The target was an HPt domain-containing protein from Bacteroidota, HPt being short for histidine phosphotransfer. Its binding site lay almost entirely on helices, where hydrophobic side chains sat among polar and charged ones.

Target sequence: MNADGKMTYIDLTNLKAISRDDSARMHKYLVQFEHLIPERTHQLEKALTDQNRLRIRQILHKMSPQLQFFGIQNIMVTVQRLEFEYETMSLLELEQLVNEIIVKLQGALFEVSEYIRLHFK

Starting sequence of the 63-residue minibinder: LSPGKTKEQIKDELTDIASKLGYDVFKLWKESDGSEEDKKILNIGFDAIYKLMDILIALSRIN

The site's hydrophobic residues included Ala17, Ile18, Tyr29, Pro65 and Phe69, with Arg20, Arg25, Lys28, Gln32, His35 and Gln68 nearby. The binder laid two helices against this surface. All structures and binding effects here are model predictions, not experimental findings. Each step was a variant of the working design, meaning the best so far, and was compared with it.

Step 1 paired Glu8Asp with Met53Trp in the binder, which weakened predicted affinity. Glu8, on the first helix, had no stable contact with the target, while Met53, on the second, nestled against the target's Leu15, Ile18, Tyr29, Phe69 and Phe70. The variant could not be placed reliably. Crowding by tryptophan was plausible, but this step could not separate the two mutations, and both were dropped.

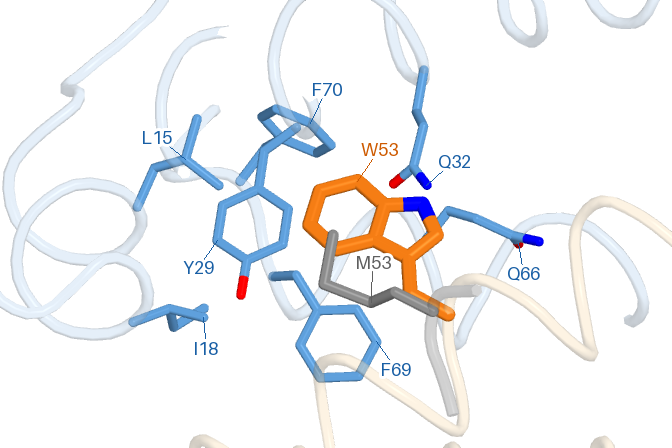
Met53Trp near target Leu15, Ile18, Tyr29, Phe69 and Phe70, with the old side chain in gray, the new one in orange and target residues in blue. Throughout, dashed lines are the polar contacts of just the one model drawn; the text counts only contacts that most of the models share.

For the Ala18Tyr variant in step 2, binding was predicted to deteriorate. This first-helix alanine only grazed the target's Pro65 and Phe69, and the tyrosine version had no dependable placement. A large, rigid ring may not have fitted the gap, and alanine stayed.

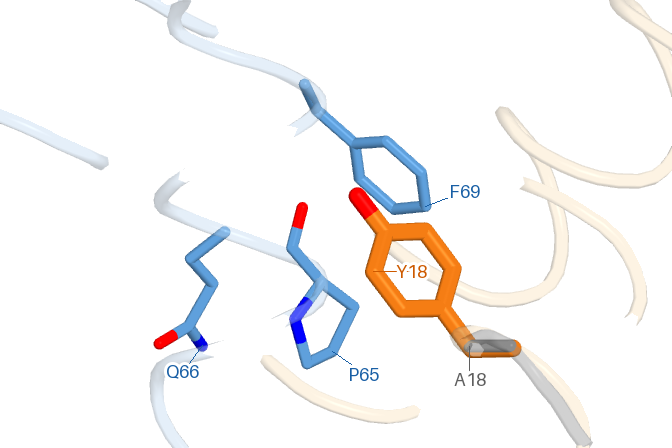
Ala18Tyr, overlaid on the earlier design's pose, beside target Pro65, Gln66 and Phe69.

In step 3, the modelled effect of Tyr50Leu on binding was strongly favorable. Like tyrosine, leucine on the second helix rested against the target's Ile18, Arg25 and Tyr29, and the backbone hydrogen bond to Tyr29 survived. Elsewhere, binder Thr15 gained contact with target His61. Such similar contacts hardly explained so large a gain, though the smaller leucine may have fitted more comfortably. Leu50 joined the working design.

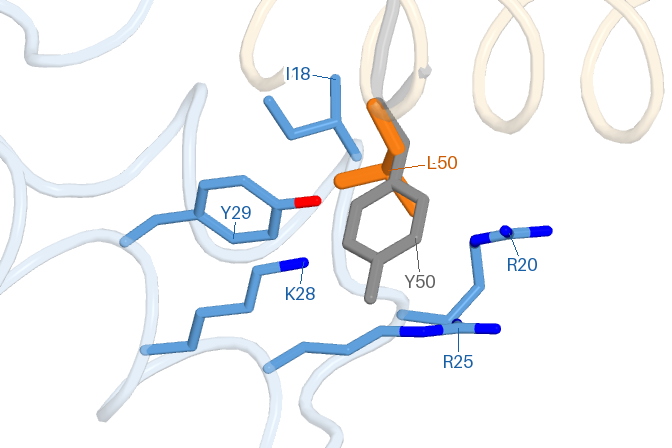
Tyr50Leu among target Ile18, Arg20, Arg25, Lys28 and Tyr29.

When step 4 introduced Ile49Arg, the computed verdict was severe impairment. Isoleucine had pressed from the second helix against the target's Ile18 and Phe69, and no convincing complex emerged with arginine. Burying a charge among these greasy side chains was probably costly.

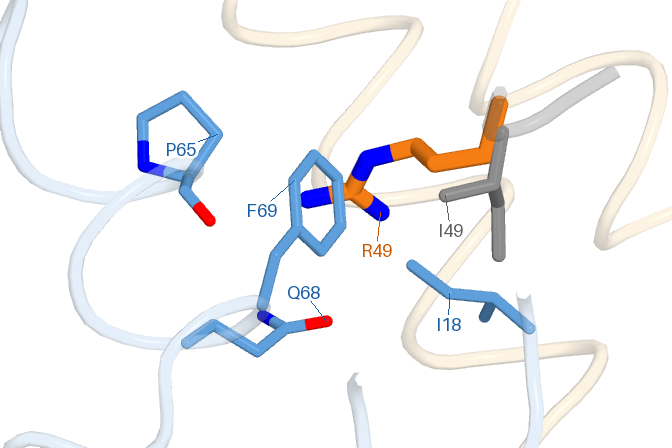
Ile49Arg, overlaid on the earlier design's pose, with target Ile18, Pro65, Gln68 and Phe69.

Phe46Leu, in step 5, sharply weakened predicted affinity. The second-helix phenylalanine had covered the target's Ala17, Ile18 and Arg20, whereas the variant's position on the target was uncertain. Leucine is also hydrophobic, which suggested that the ring's breadth and flatness mattered.

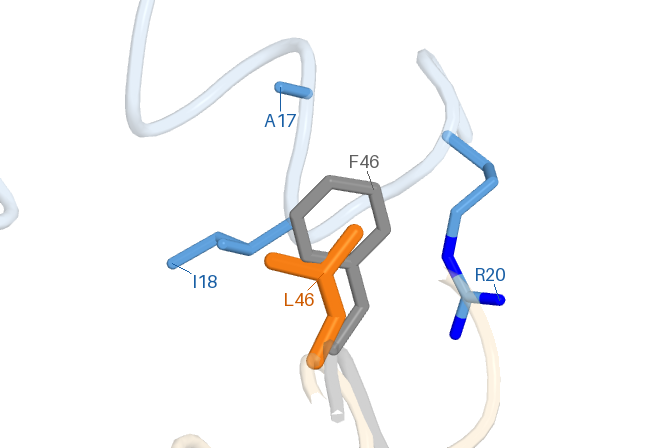
Phe46Leu, overlaid on the earlier design's pose, with target Ala17, Ile18 and Arg20.

For Gly22Lys, in step 6, modelled binding deteriorated badly. The first-helix glycine had just brushed the target's Gln68 and Phe69, and lysine made fuller contact with both. Binder Asn43 and Asp47 gained polar links to target Arg20 and Arg25, but binder Thr15, Ala18 and Phe26 lost their packing against target His61, Pro65 and Gln68, respectively. The long side chain may have levered the first helix out of position.

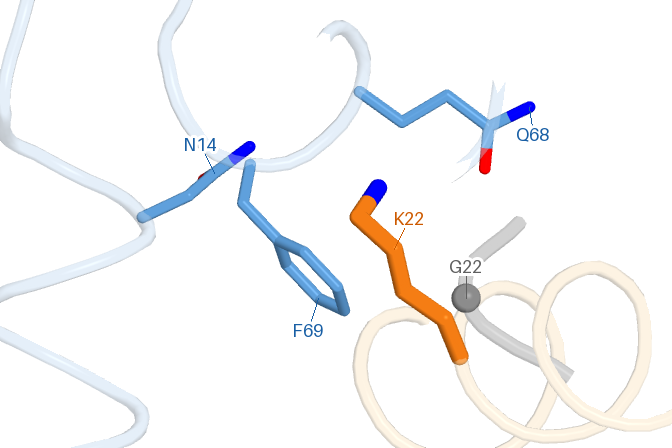
Gly22Lys beside target Asn14, Gln68 and Phe69.

The predicted effect of Ile57Tyr in step 7 was favorable. Isoleucine, late in the second helix, had leaned on the target's Gln32. Tyrosine kept that contact and also reached target His35, packing against it and forming a hydrogen bond. A longer side chain with a polar tip seemed to suit this polar edge of the site, and Tyr57 was carried forward alongside Leu50.

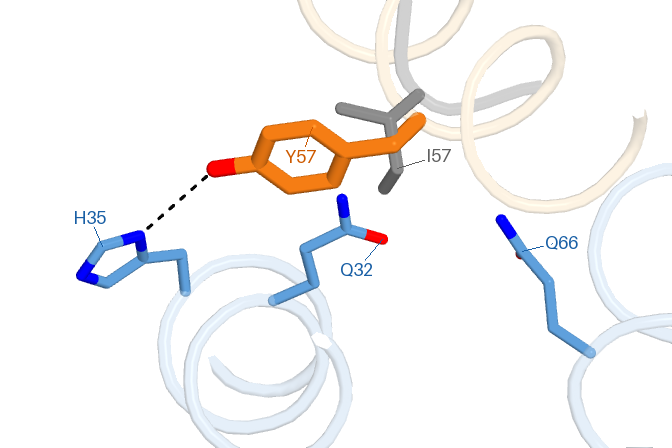
Ile57Tyr with target Gln32, His35 and Gln66.

With Phe46Lys in step 8, the computed verdict was a heavy loss of binding. Lysine still lay against the target's Ala17 and Ile18 but gave up the contact with Arg20. A slender, positive chain was probably a poor substitute for an aromatic face beside an arginine.

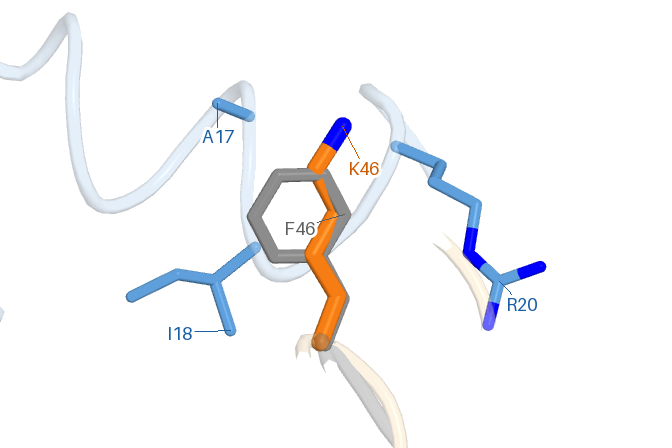
Phe46Lys facing target Ala17, Ile18 and Arg20.

Asn63Gln, in step 9, left predicted affinity about as it was. Neither amide, in the loop at the binder's C-terminus, made lasting contact with the target. The working design kept asparagine.

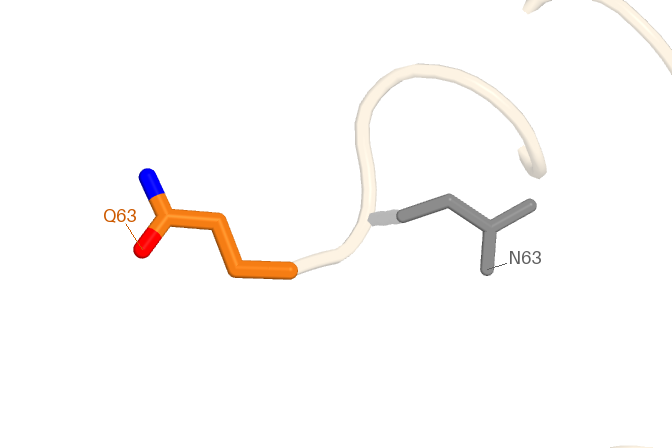
Asn63Gln, with the old binder overlaid on the new pose and no target residue near enough to draw.

For the variant combining Phe46Ile and Leu56His in step 10, binding was expected to deteriorate greatly. Isoleucine held on to target Ile18 but lost Ala17 and Arg20. Farther along the second helix, Leu56 had rested on target Pro65, whereas histidine only skimmed target Arg40 and Gln66. Contacts along the binder's first helix shifted too. Both mutations removed packing, so either could have contributed, and neither was kept.

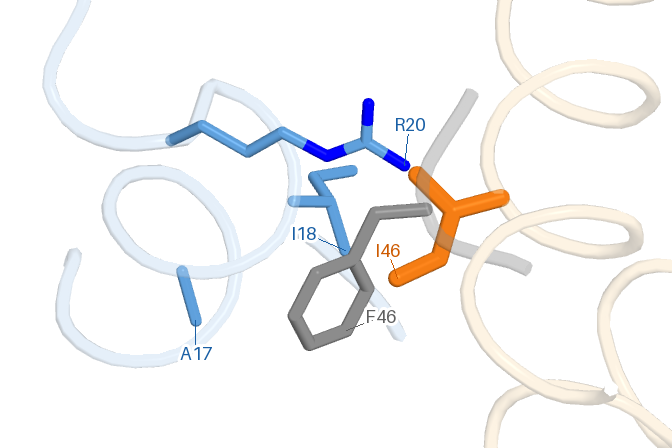
Phe46Ile beside target Ala17, Ile18 and Arg20.

In step 11, the modelled effect of Arg61Leu was roughly neutral. At this far end of the binder's second helix, neither side chain engaged the target consistently, which may be why removing the charge mattered little. Arginine stayed.

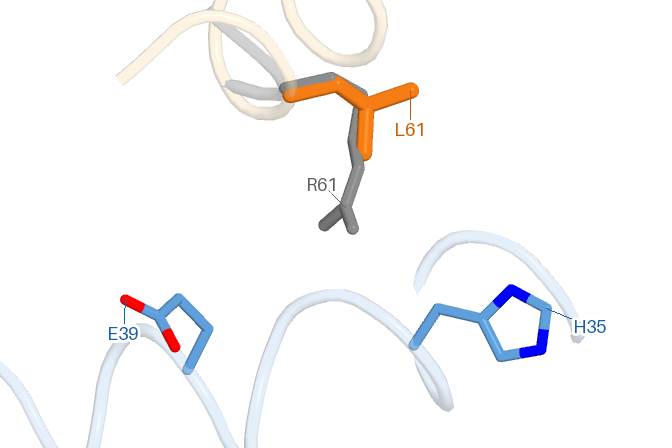
Arg61Leu with target His35 and Glu39.

When Ile49Gln and Leu50Val were introduced in step 12, the prediction was major impairment. Binder Ile49 had contacted target Ile18 and Phe69, and binder Leu50 had met target Ile18, Arg25 and Tyr29. The variant gave no trustworthy arrangement. Glutamine added polarity at a hydrophobic spot, while valine is shorter than leucine and less at home in a helix, but their shares of the loss were unknown.

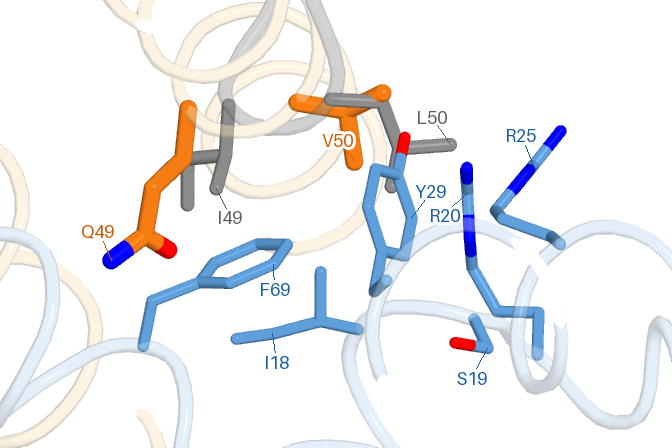
Ile49Gln and Leu50Val near target Ile18, Arg20, Arg25, Tyr29 and Phe69.

Ser19Leu, in step 13, left computed affinity essentially unchanged. The binder's first-helix serine had lightly touched target Pro65 and Gln68, and leucine settled against Ser64 and Pro65. Binder Asp12 gained a salt bridge to target Lys62, while binder Ala18 lost contact with target Phe69. The gains and losses may have cancelled, and serine was retained.

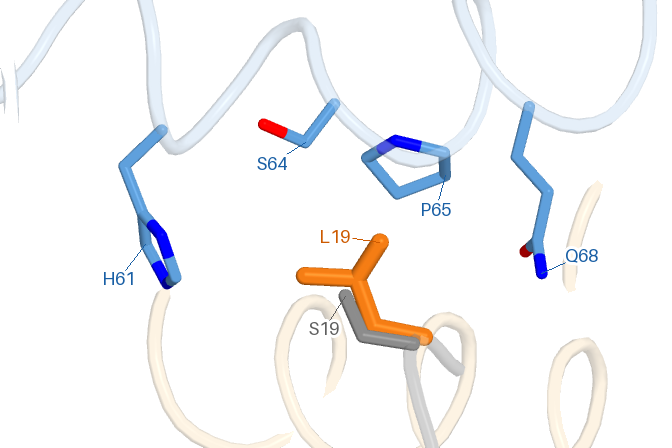
Ser19Leu among target His61, Ser64, Pro65 and Gln68.

For Tyr23His in step 14, predicted binding persisted at about the same level. Both rings made only glancing contact from the first helix to the target's Gln68, so little seemed to be at stake in the swap. Tyrosine remained.

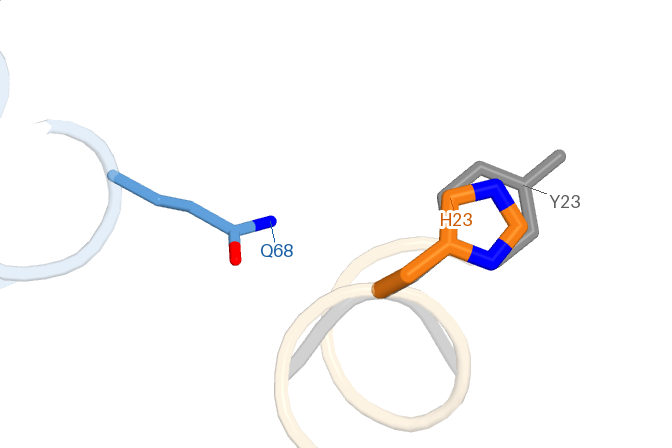
Tyr23His next to target Gln68.

Step 15 tried Met53Trp alone, and its modelled effect was highly detrimental. Tryptophan kept methionine's contacts with the target's Tyr29, Phe69 and Phe70 but exchanged Ile18 for Leu15. Although binder Asn43 gained a hydrogen bond, binder Ala18, Trp29 and Leu50 lost packing against target Phe69, Thr13 and Arg25, respectively. The bulky ring probably unseated the binder where flexible methionine had fitted, consistent with step 1.

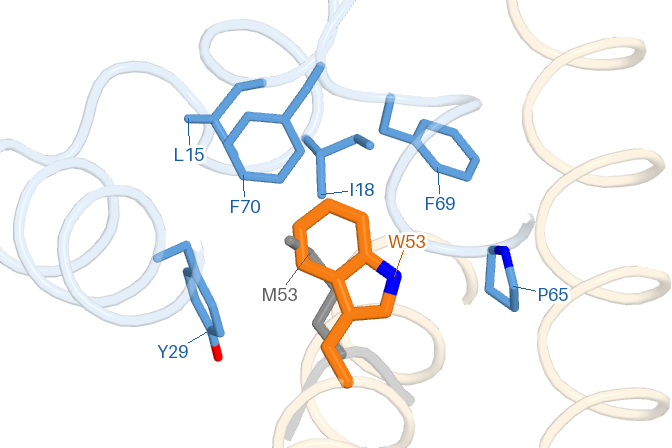
Met53Trp among target Leu15, Ile18, Tyr29, Pro65, Phe69 and Phe70.

With Asp54Arg in step 16, the computed verdict was a steep drop in binding. The second-helix aspartate had formed a salt bridge with the target's Lys28 and hydrogen bonds with Tyr29 and Gln32. Arginine still touched Tyr29 but lost those bonds and put a positive charge near Lys28, likely turning attraction into repulsion. Binder Tyr57 also lost its packing against target His35.

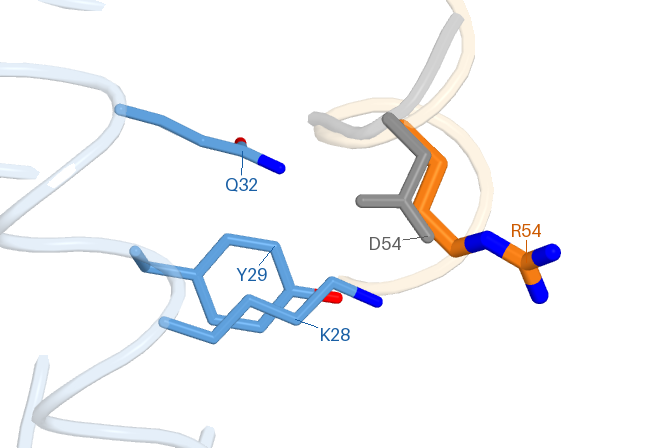
Asp54Arg facing target Lys28, Tyr29 and Gln32.

Step 17 combined Ala18Leu and Phe26Ile on the first helix, and predicted affinity improved. Leucine met the target's Pro65 and Phe69, as alanine had, but offered more hydrophobic surface. Isoleucine kept phenylalanine's contacts with target Asn14, Gln68 and Phe69 while losing Ile18. Backbone hydrogen bonds appeared from binder Ser19 and Tyr23 to target Gln68, and from binder Asn43 to target Arg20, although binder Met53 and Leu56 lost some packing. Leucine perhaps filled a space that had not suited tyrosine, but neither mutation could be credited alone. Both entered the working design.

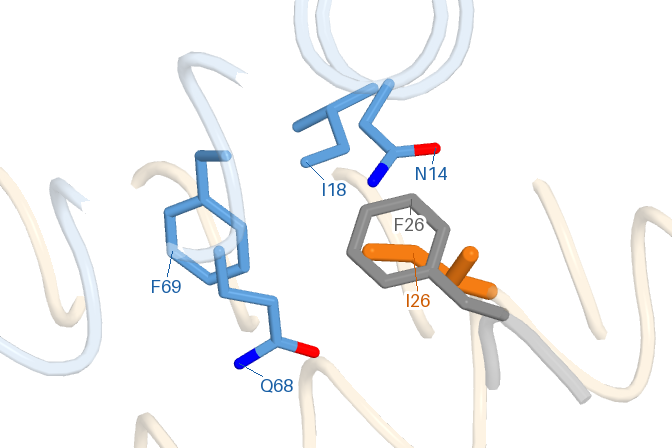
Phe26Ile with target Asn14, Ile18, Gln68 and Phe69.

For Phe46Ile on its own, in step 18, modelled binding deteriorated sharply. Isoleucine touched the target's Ile18 and Arg20 but no longer Ala17, and the backbone hydrogen bonds gained in step 17 disappeared. Like leucine and lysine, it apparently could not stand in for the broad ring, so Phe46 stayed.

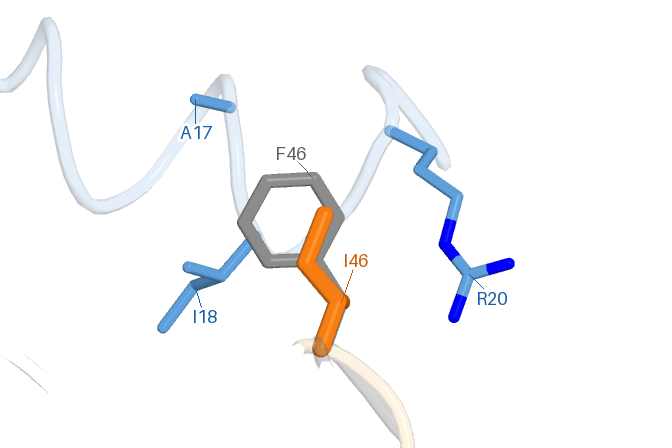
Phe46Ile near target Ala17, Ile18 and Arg20.

The best design overall was the one from step 17, carrying Ala18Leu, Phe26Ile, Tyr50Leu and Ile57Tyr. It was predicted to bind far better than the start, with a confidently modelled interface.

Final sequence: LSPGKTKEQIKDELTDILSKLGYDVIKLWKESDGSEEDKKILNIGFDAILKLMDILYALSRIN

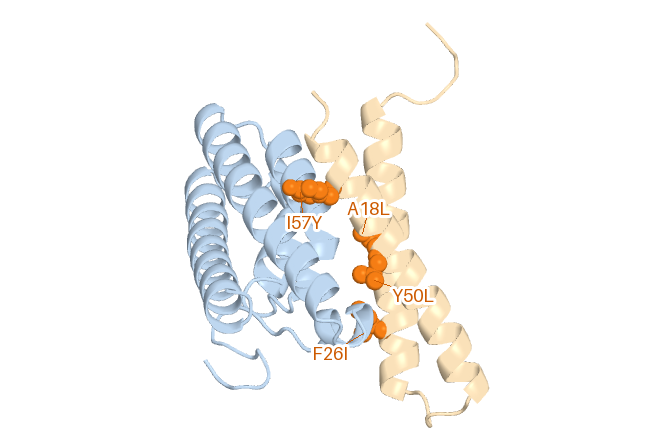
The whole final complex, with the target in pale blue, the binder in pale orange and side chains that differ from the start as orange spheres.

Against this target, the predictions favored a closely fitted hydrophobic face on the binder's second helix, covering the patch around target Ile18, Tyr29 and Phe69. That meant aromatic phenylalanine at binder position 46, nonpolar isoleucine at 49, leucine over tyrosine at 50 and flexible methionine at 53. Beside them, they favored an acidic residue at 54 opposite target Lys28, and a tyrosine at 57 reaching target His35. On the first helix, they preferred tiny glycine at 22, with leucine at 18 and isoleucine at 26 taken as a pair.

The swaps tried at binder positions 19, 23, 61 and 63 made little difference, although Arg61 did form a salt bridge with target Glu39 in the final model. The predictions argued against giving up the ring at 46, placing tyrosine at 18 or tryptophan at 53, and putting a long, positively charged side chain at 22, 46, 49 or 54.